# Redesigning a minibinder for a tail assembly chaperone

The target was a tail assembly chaperone from Enterobacterales.

Target sequence: MNAKFSPSLNVIYPENMIEDGSYGDSLPSDLTELTEEEMNSYWKVSPPDNKRLGSENGRPAWVDIPPRTAEELVVMAEQERSSLRAIADAELAWRQDAVDVGIATDEETAALVDWKKYRVLLMRVDTAKPIWPTPPGEQAS

Starting binder: GASSAFFRRIVDAIRRYKNDKKAEIFKPAPKRIRELLEMLFEAFKKGVPFDFEELFAGLSDDELQYLVQILNQRDPHDAAKFLYEVLKKNQ

Predicted structure:
């Protein structure tokens, strides 16, 4: 099995996919052949922890993954808050329906209050230093 | 084994980005990978249950490893964003 490597893209291109036209005209111009030793070290091999495939002196190497920036972490926290809020909205909606039509159990009515409180706490989370509230009824599982 | 870990990474990534329609960044991807990503993107948009293991069973080991390579470059938490970026480039 043979493959080529692009140092500019840090991507290994297996020869059989090059030859069968899988990439079309999208192959980079800097492809170099991998040695057998490089194939054994980098192709179909899980990266070490906190590493990704990169290049050193035009050859494949495991390089550090850059830490996320503070801005990236805020974006991730905003996305998590949005996802958790959507769950809370769904849990509220059907319980509110049960209350509105007069068939809610005591447990459903109490849970409605708990989900409303949870949703308020979610909207107060500081996305620069998130401390997430526990959802109602969540157990470790 | 390795296939199961790969499918888990894809599933986790798709769940993370299921509501992110704004990822317009892209990389070129081979045809079969583009087709797979388009199917995943449409299933994500529609919220339809999807058998990711069955879908990925149609890829060769080299195609799967190419996709794993790309996902590992972007960190597992960002894989769905990367998938959307690839799909948008080819529309």
């Amino acid at each position: 099995m043979n493959a080529k490597f692009s140092p500019s893209l840090n991507v290994i291109y297996p020869e059989n996919m090059i030859e069968d036209g899988s990439y079309g005209d999208s192959l980079p111009s800097d492809l170099t052949e991998l040695t057998e030793e490089e194939m054994n070290s980098y192709w179909k091999v899980s990266p070490p922890d906190n590493k990704r495939l990169g290049s050193e002196n035009g050859r494949p190497a495991w390089v550090d993954i850059p830490p996320r920036t503070a801005e990236e972490l805020v974006v991730m926290a905003e996305q998590e808050r949005s996802s958790l809020r959507a769950i809370a909205d769904a849990e509220l909606a059907w319980r509110q329906d049960a209350v509105d039509v007069g068939i809610a159990t005591d447990e459903e009515t109490a849970a409605l209050v708990d989900w409303k409180k949870y949703r308020v706490l979610l909207m107060r989370v500081d996305t620069a230093k998130p401390i997430w509230p526990t959802p109602p009824g969540e157990q470790a599982s | 084994g390795a296939s199961s870990a790969f499918f888990r990474r894809i599933v986790d990534a798709i769940r993370r980005y299921k509501n992110d329609k704004k990822a317009e960044i892209f990389k070129p991807a081979p045809k079969r990978i583009r087709e797979l990503l388009e199917m995943l993107f449409e299933a994500f948009k529609k919220g339809v249950p999807f058998d990711f293991e069955e879908l990925f069973a149609g890829l060769s080991d080299d195609e799967l490893q190419y996709l794993v390579q790309i996902l590992n470059q972007r960190d597992p938490h960002d894989a769905a964003k990367f998938l959307y970026e690839v799909l948008k480039k080819n529309q």

Nothing was measured in a lab; every structure and outcome here is a model's prediction.

## Step 1: F7V and P28H

Together, F7V in helix 1 and P28H in helix 2 greatly strengthened predicted binding, and this became the working design. The binder's proline had only grazed target S26. Histidine rested against target L9 and P28 and hydrogen-bonded to the S26 backbone, while its own backbone bonded to target Y13. Binder A29, R34 and Y66 also gained hydrogen bonds. Position 7 made no lasting contact, suggesting histidine mattered more, though this step could not separate them.

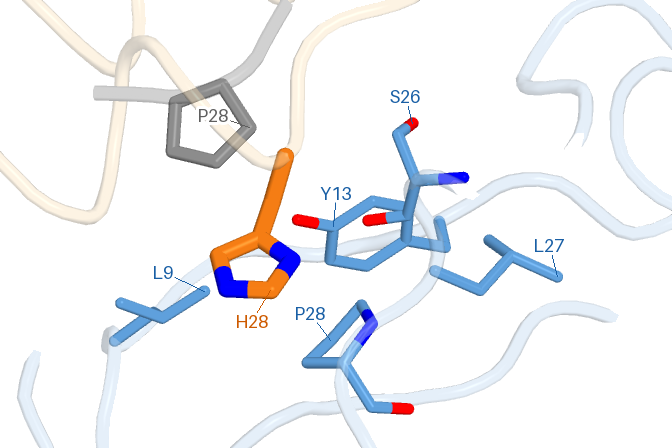
P28H beside target L9, Y13, S26 and P28, with the old side chain gray, the new one orange and target residues blue. Here and below, any dashes link polar atoms that lie close in one sampled model; the description keeps to bonds found in a majority of the models.

## Step 2: A29L

A29L, in a binder loop, was predicted to disfavor binding and was dropped. Alanine's backbone had hydrogen-bonded to target S26, whereas leucine merely brushed Y23 and S26. Binder R34 lost its S26 bond too, so the extra bulk may have kept the loop from seating closely.

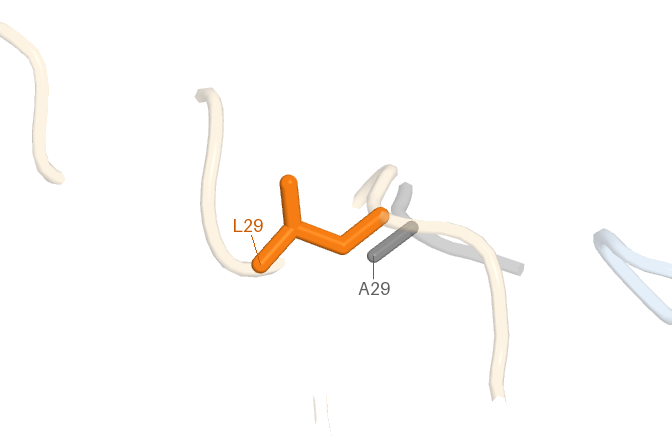
A29L, with no target residue near enough to draw.

## Step 3: K27T, P30W, Q69M and Y84S

Against the working design, K27T, P30W, Q69M and Y84S lost heavily on predicted binding and were discarded. The model could not place this binder reliably. Binder P30 had nestled against target M17 and Y23, and Q69 had bonded to the target's I12 backbone, while K27 and Y84 made only glancing contact. Tryptophan may have crowded the loop, and methionine cannot replace glutamine's side-chain hydrogen bonding.

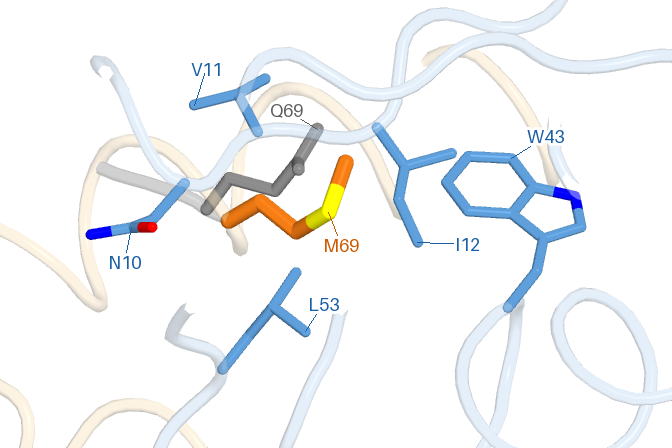
Q69M near target V11, I12 and W43.

## Step 4: L87V

L87V, in helix 6, left modelled complex formation about the same and was not kept. Neither side chain contacted the target consistently, which probably made the shortening tolerable.

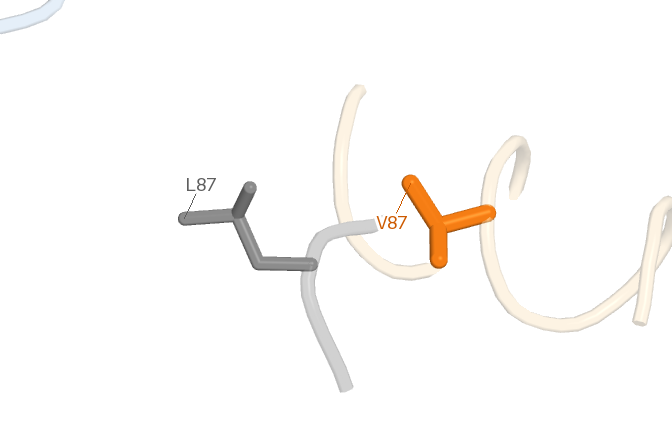
L87V, with the old binder overlaid on the new pose and no target residue in range.

## Step 5: D12N, R16S, K31T and Y66I

D12N, R16S, K31T and Y66I greatly weakened predicted binding and were dropped. In helix 5, Y66 had lain against target V11 and Y13, hydrogen-bonding to the latter. Isoleucine, lacking both ring and hydroxyl, met target P14 and M17 instead. Binder T31 kept a backbone bond to target S22 but lost lysine's packing with Y23, and the helix 1 swaps altered only faint contacts. Losing tyrosine was a plausible cause, though not an isolated one.

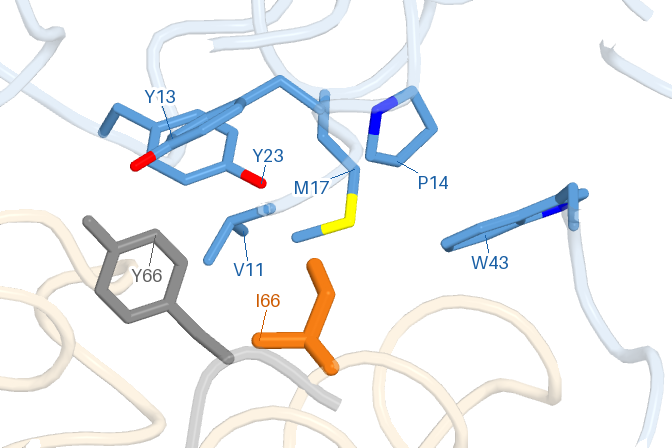
Y66I among target V11, Y13, P14 and M17.

## Step 6: H28M and Q69Y

H28M and Q69Y, both within the binding region, strongly disfavored binding in the model and were rejected. The binder settled into a different position. Methionine exchanged histidine's contacts for target V11 and Y23, while tyrosine left V11 and the I12 backbone for target W43 and K44. The new packing apparently could not replace the lost hydrogen bonds.

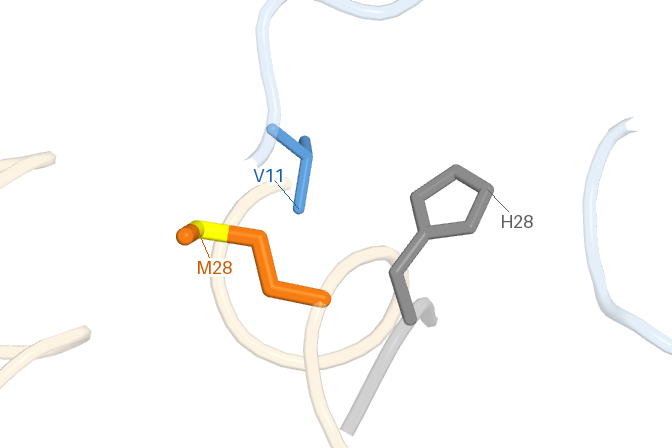
H28M beside target V11, with the old binder overlaid on the new pose.

## Step 7: H28P

Against the working design, H28P lost by a wide margin on predicted binding, so histidine stayed. Proline only skimmed the target, and the hydrogen bonds that binder A29, R34 and Y66 had gained in step 1 vanished. This reversal isolated histidine's contribution. Proline has neither a backbone NH nor a polar ring, which probably explains why it could not sustain the network.

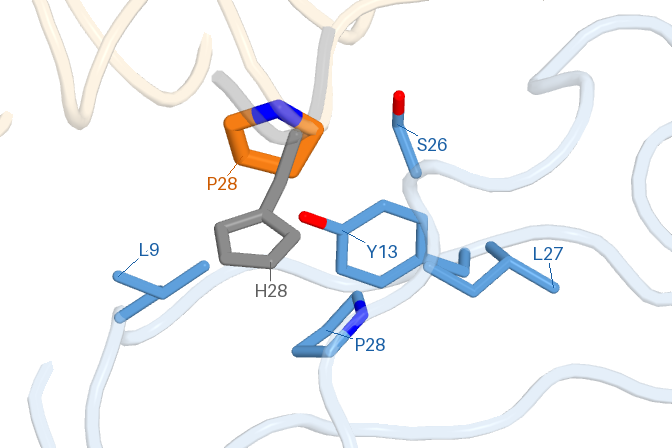
H28P near target L9, Y13, S26 and P28.

## Step 8: K27V, Q69R, L83I and L87I

K27V, Q69R, L83I and L87I strongly disfavored modelled complex formation and were discarded. No dependable bound arrangement emerged. Of the four original residues, only Q69 had firm contacts, with target V11 and the I12 backbone. Long, charged arginine may have fitted poorly there, although the other swaps could have contributed.

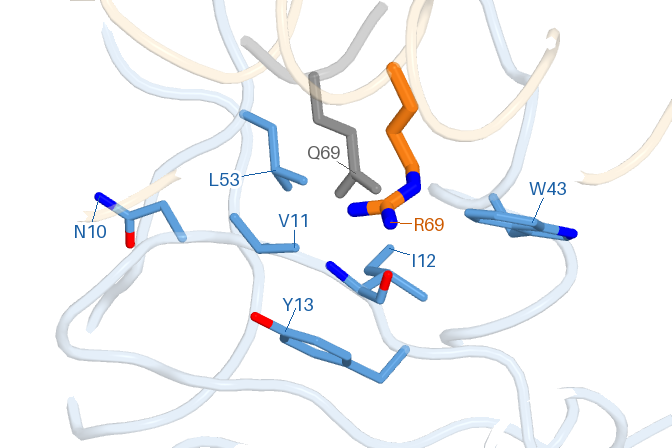
Q69R overlaid on the earlier pose, near target V11, I12 and W43.

## Step 9: F52A, R74I, P76A and L83F

F52A, R74I, P76A and L83F weakened predicted binding and were not retained. Binder P76, in helix 6, had leaned on target I65, and alanine lost that contact here. The other three positions had no lasting contacts before or after, so any effect from them was presumably indirect.

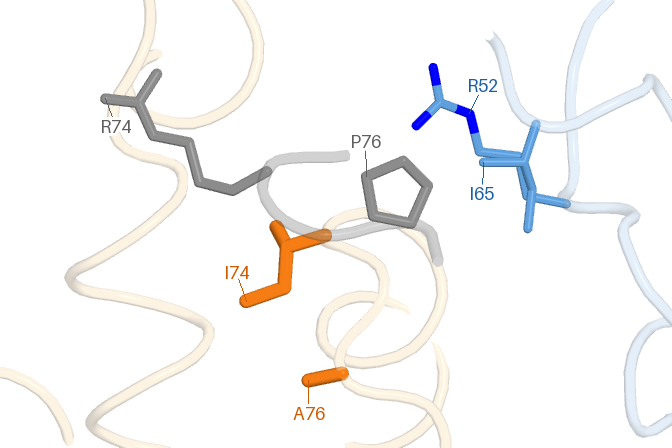
R74I and P76A near target R52 and I65.

## Step 10: P30L

P30L, in the binder's contact loop, was predicted to disfavor binding strongly and was dropped. Proline had fitted against target M17 and Y23; with leucine, the model found no convincing placement. Tryptophan had accompanied a similar result in step 3, suggesting that this spot needs proline's compact rigidity more than hydrophobic bulk.

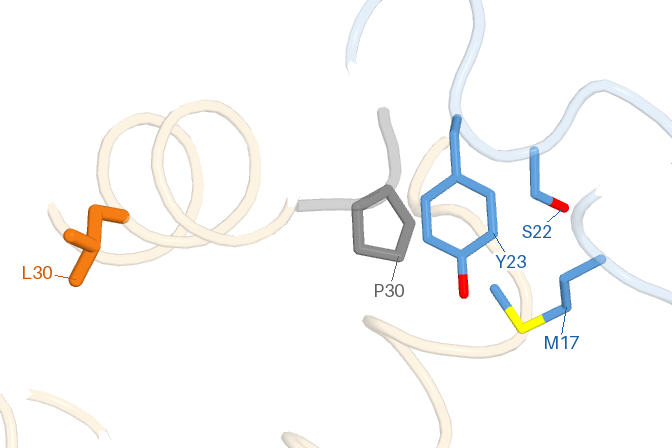
P30L overlaid on the earlier pose, beside target M17, S22 and Y23.

## Step 11: D61E

D61E, in helix 5, roughly tied with the working design on predicted binding and was not adopted. The longer glutamate turned a marginal contact with target K44 into a salt bridge. Binder D62 already paired with that lysine, so a second acid may have added little.

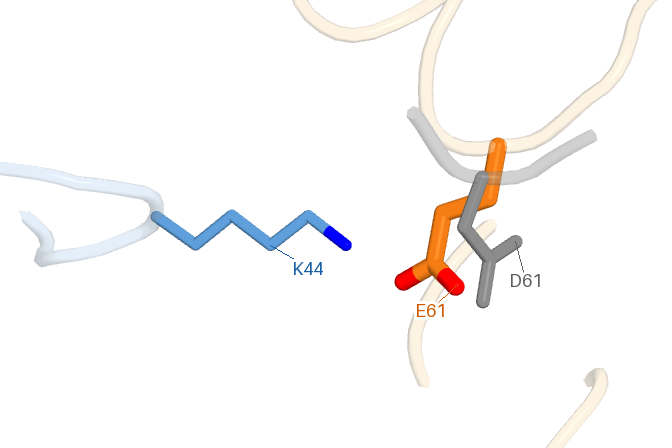
D61E beside target K44.

## Step 12: F44D

F44D, in helix 3, favored modelled complex formation and joined the working design. Neither phenylalanine nor aspartate held a target contact. Elsewhere, binder R16 approached the like-charged target R68, and binder Q73 lost a bond to the target's N10 backbone. These changes do not explain the gain.

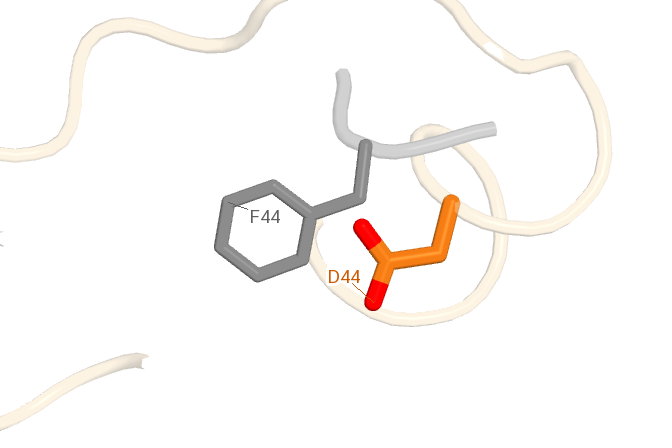
F44D, with no target residue close enough to show.

## Step 13: Q65M, N72Q, R74I and D75V

Q65M, N72Q, R74I and D75V left predicted binding essentially unchanged and were set aside. Position 65 still lay against target W43 and K44, and position 72 remained loosely engaged. The hydrophobic replacements erased binder R74's hydrogen bonds and two salt bridges, R74 with target E72 and D75 with target R68. New packing by binder H77 and L83, plus less charge repulsion near target R68, may have compensated.

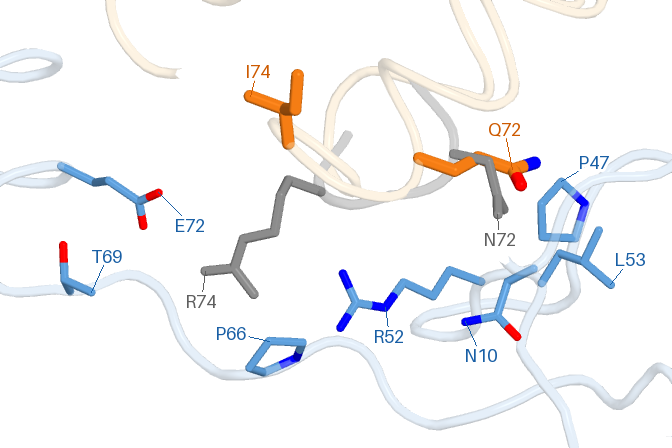
R74I and N72Q near target P47, R52, L53 and E72.

## Step 14: R15Y, I25W, Q73F and R74Y

The aromatic swaps R15Y, I25W, Q73F and R74Y disfavored binding in the model and were dropped. Tryptophan gave up isoleucine's packing with target V11, Y74 lost arginine's polar contacts, and binder D75 lost its bridge to target R68. Binder F73 engaged target R52, apparently too little to compensate, while position 15 stayed out of contact.

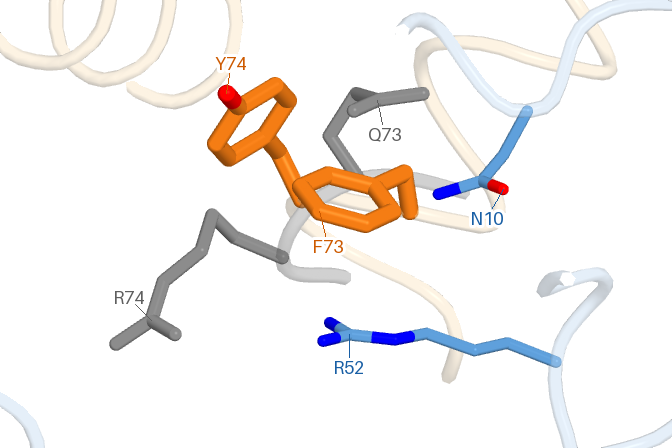
R74Y and Q73F near target N10 and R52, with the old binder overlaid on the new pose.

## Step 15: R16S, L40I, Q65M and P76A

R16S, L40I, Q65M and P76A beat the working design on predicted binding, and all were carried forward. Serine surrendered arginine's contacts with target V75, M76 and Q79 but removed a positive charge near target R68, possibly easing repulsion. Binder M65 preserved packing with target W43 and K44, A76 met target R52 as well as I65, and binder I40 made no lasting contact. Three of these swaps had appeared in losing or tied combinations, so none earned individual credit.

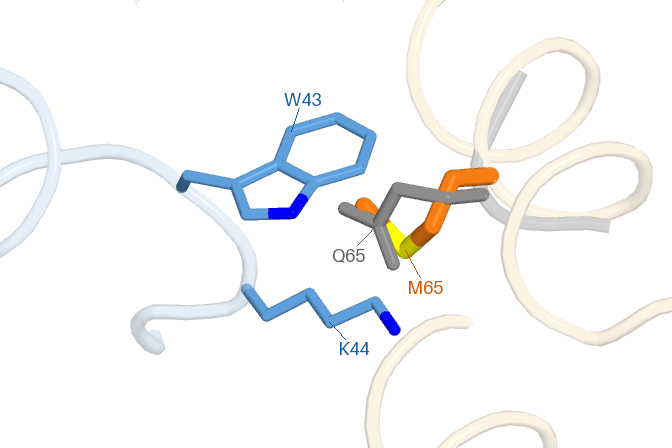
Q65M beside target W43 and K44.

## Step 16: D62W and L83F

D62W and L83F were predicted to disfavor complex formation and were rejected. Aspartate had offered a hydrogen bond to target N16 and a salt bridge to K44; tryptophan offered only packing, with target M1, P14, M17 and W43. Phenylalanine lost leucine's fit against target K44, V45 and S46. Either loss could have been responsible.

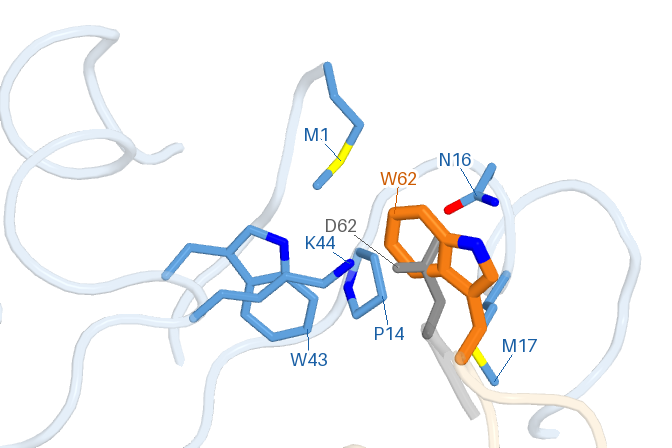
D62W among target N16, M17, W43 and K44.

## Step 17: A80V

A80V, in helix 6, weakened predicted binding, so alanine stayed. Valine pressed against target P47, which alanine had scarcely reached, and binder K81 gained a salt bridge to target D49. The added contacts leave the loss unexplained.

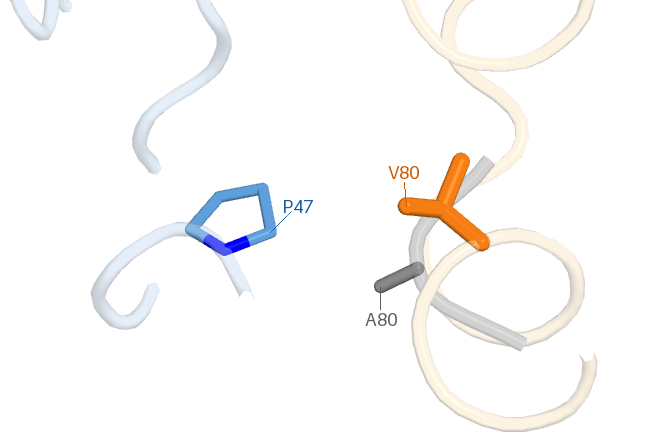
A80V beside target P47.

## The final design

The best design came from step 15 and carried F7V, R16S, P28H, L40I, F44D, Q65M and P76A. Its predicted binding was far better than the starting binder's, and its interface was modelled with confidence.

Final binder: GASSAFVRRIVDAIRSYKNDKKAEIFKHAPKRIRELLEMIFEADKKGVPFDFEELFAGLSDDELMYLVQILNQRDAHDAAKFLYEVLKKNQ

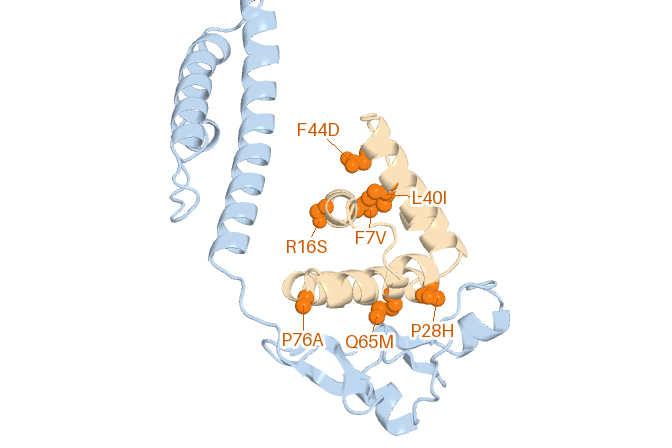
The final complex, with the target pale blue, the binder pale orange and side chains changed from the start as orange spheres.

## What this target wants from a binder

The predictions most clearly favor histidine at binder position 28, linking target L9, Y13, S26 and P28. Beside it they prefer a small alanine at 29 and proline at 30, with R34 supplying further hydrogen bonds.

Along helix 5, where the evidence came from combined swaps, they favor an acid at 62 for target N16 and K44, tyrosine at 66 for target V11 and Y13, and glutamine at 69 for the target's I12 backbone. Position 65 accepts methionine or glutamine. Modestly sized hydrophobic residues, binder I25, A76 and L83, extend the packing.

The predictions argue against added bulk at 29, 30 or 80, and against trading the central hydrogen bonds for hydrophobic surface. Positive charge near target R68 may also be worth avoiding, though the evidence was mixed. An extra contact or salt bridge alone did not guarantee better predicted binding.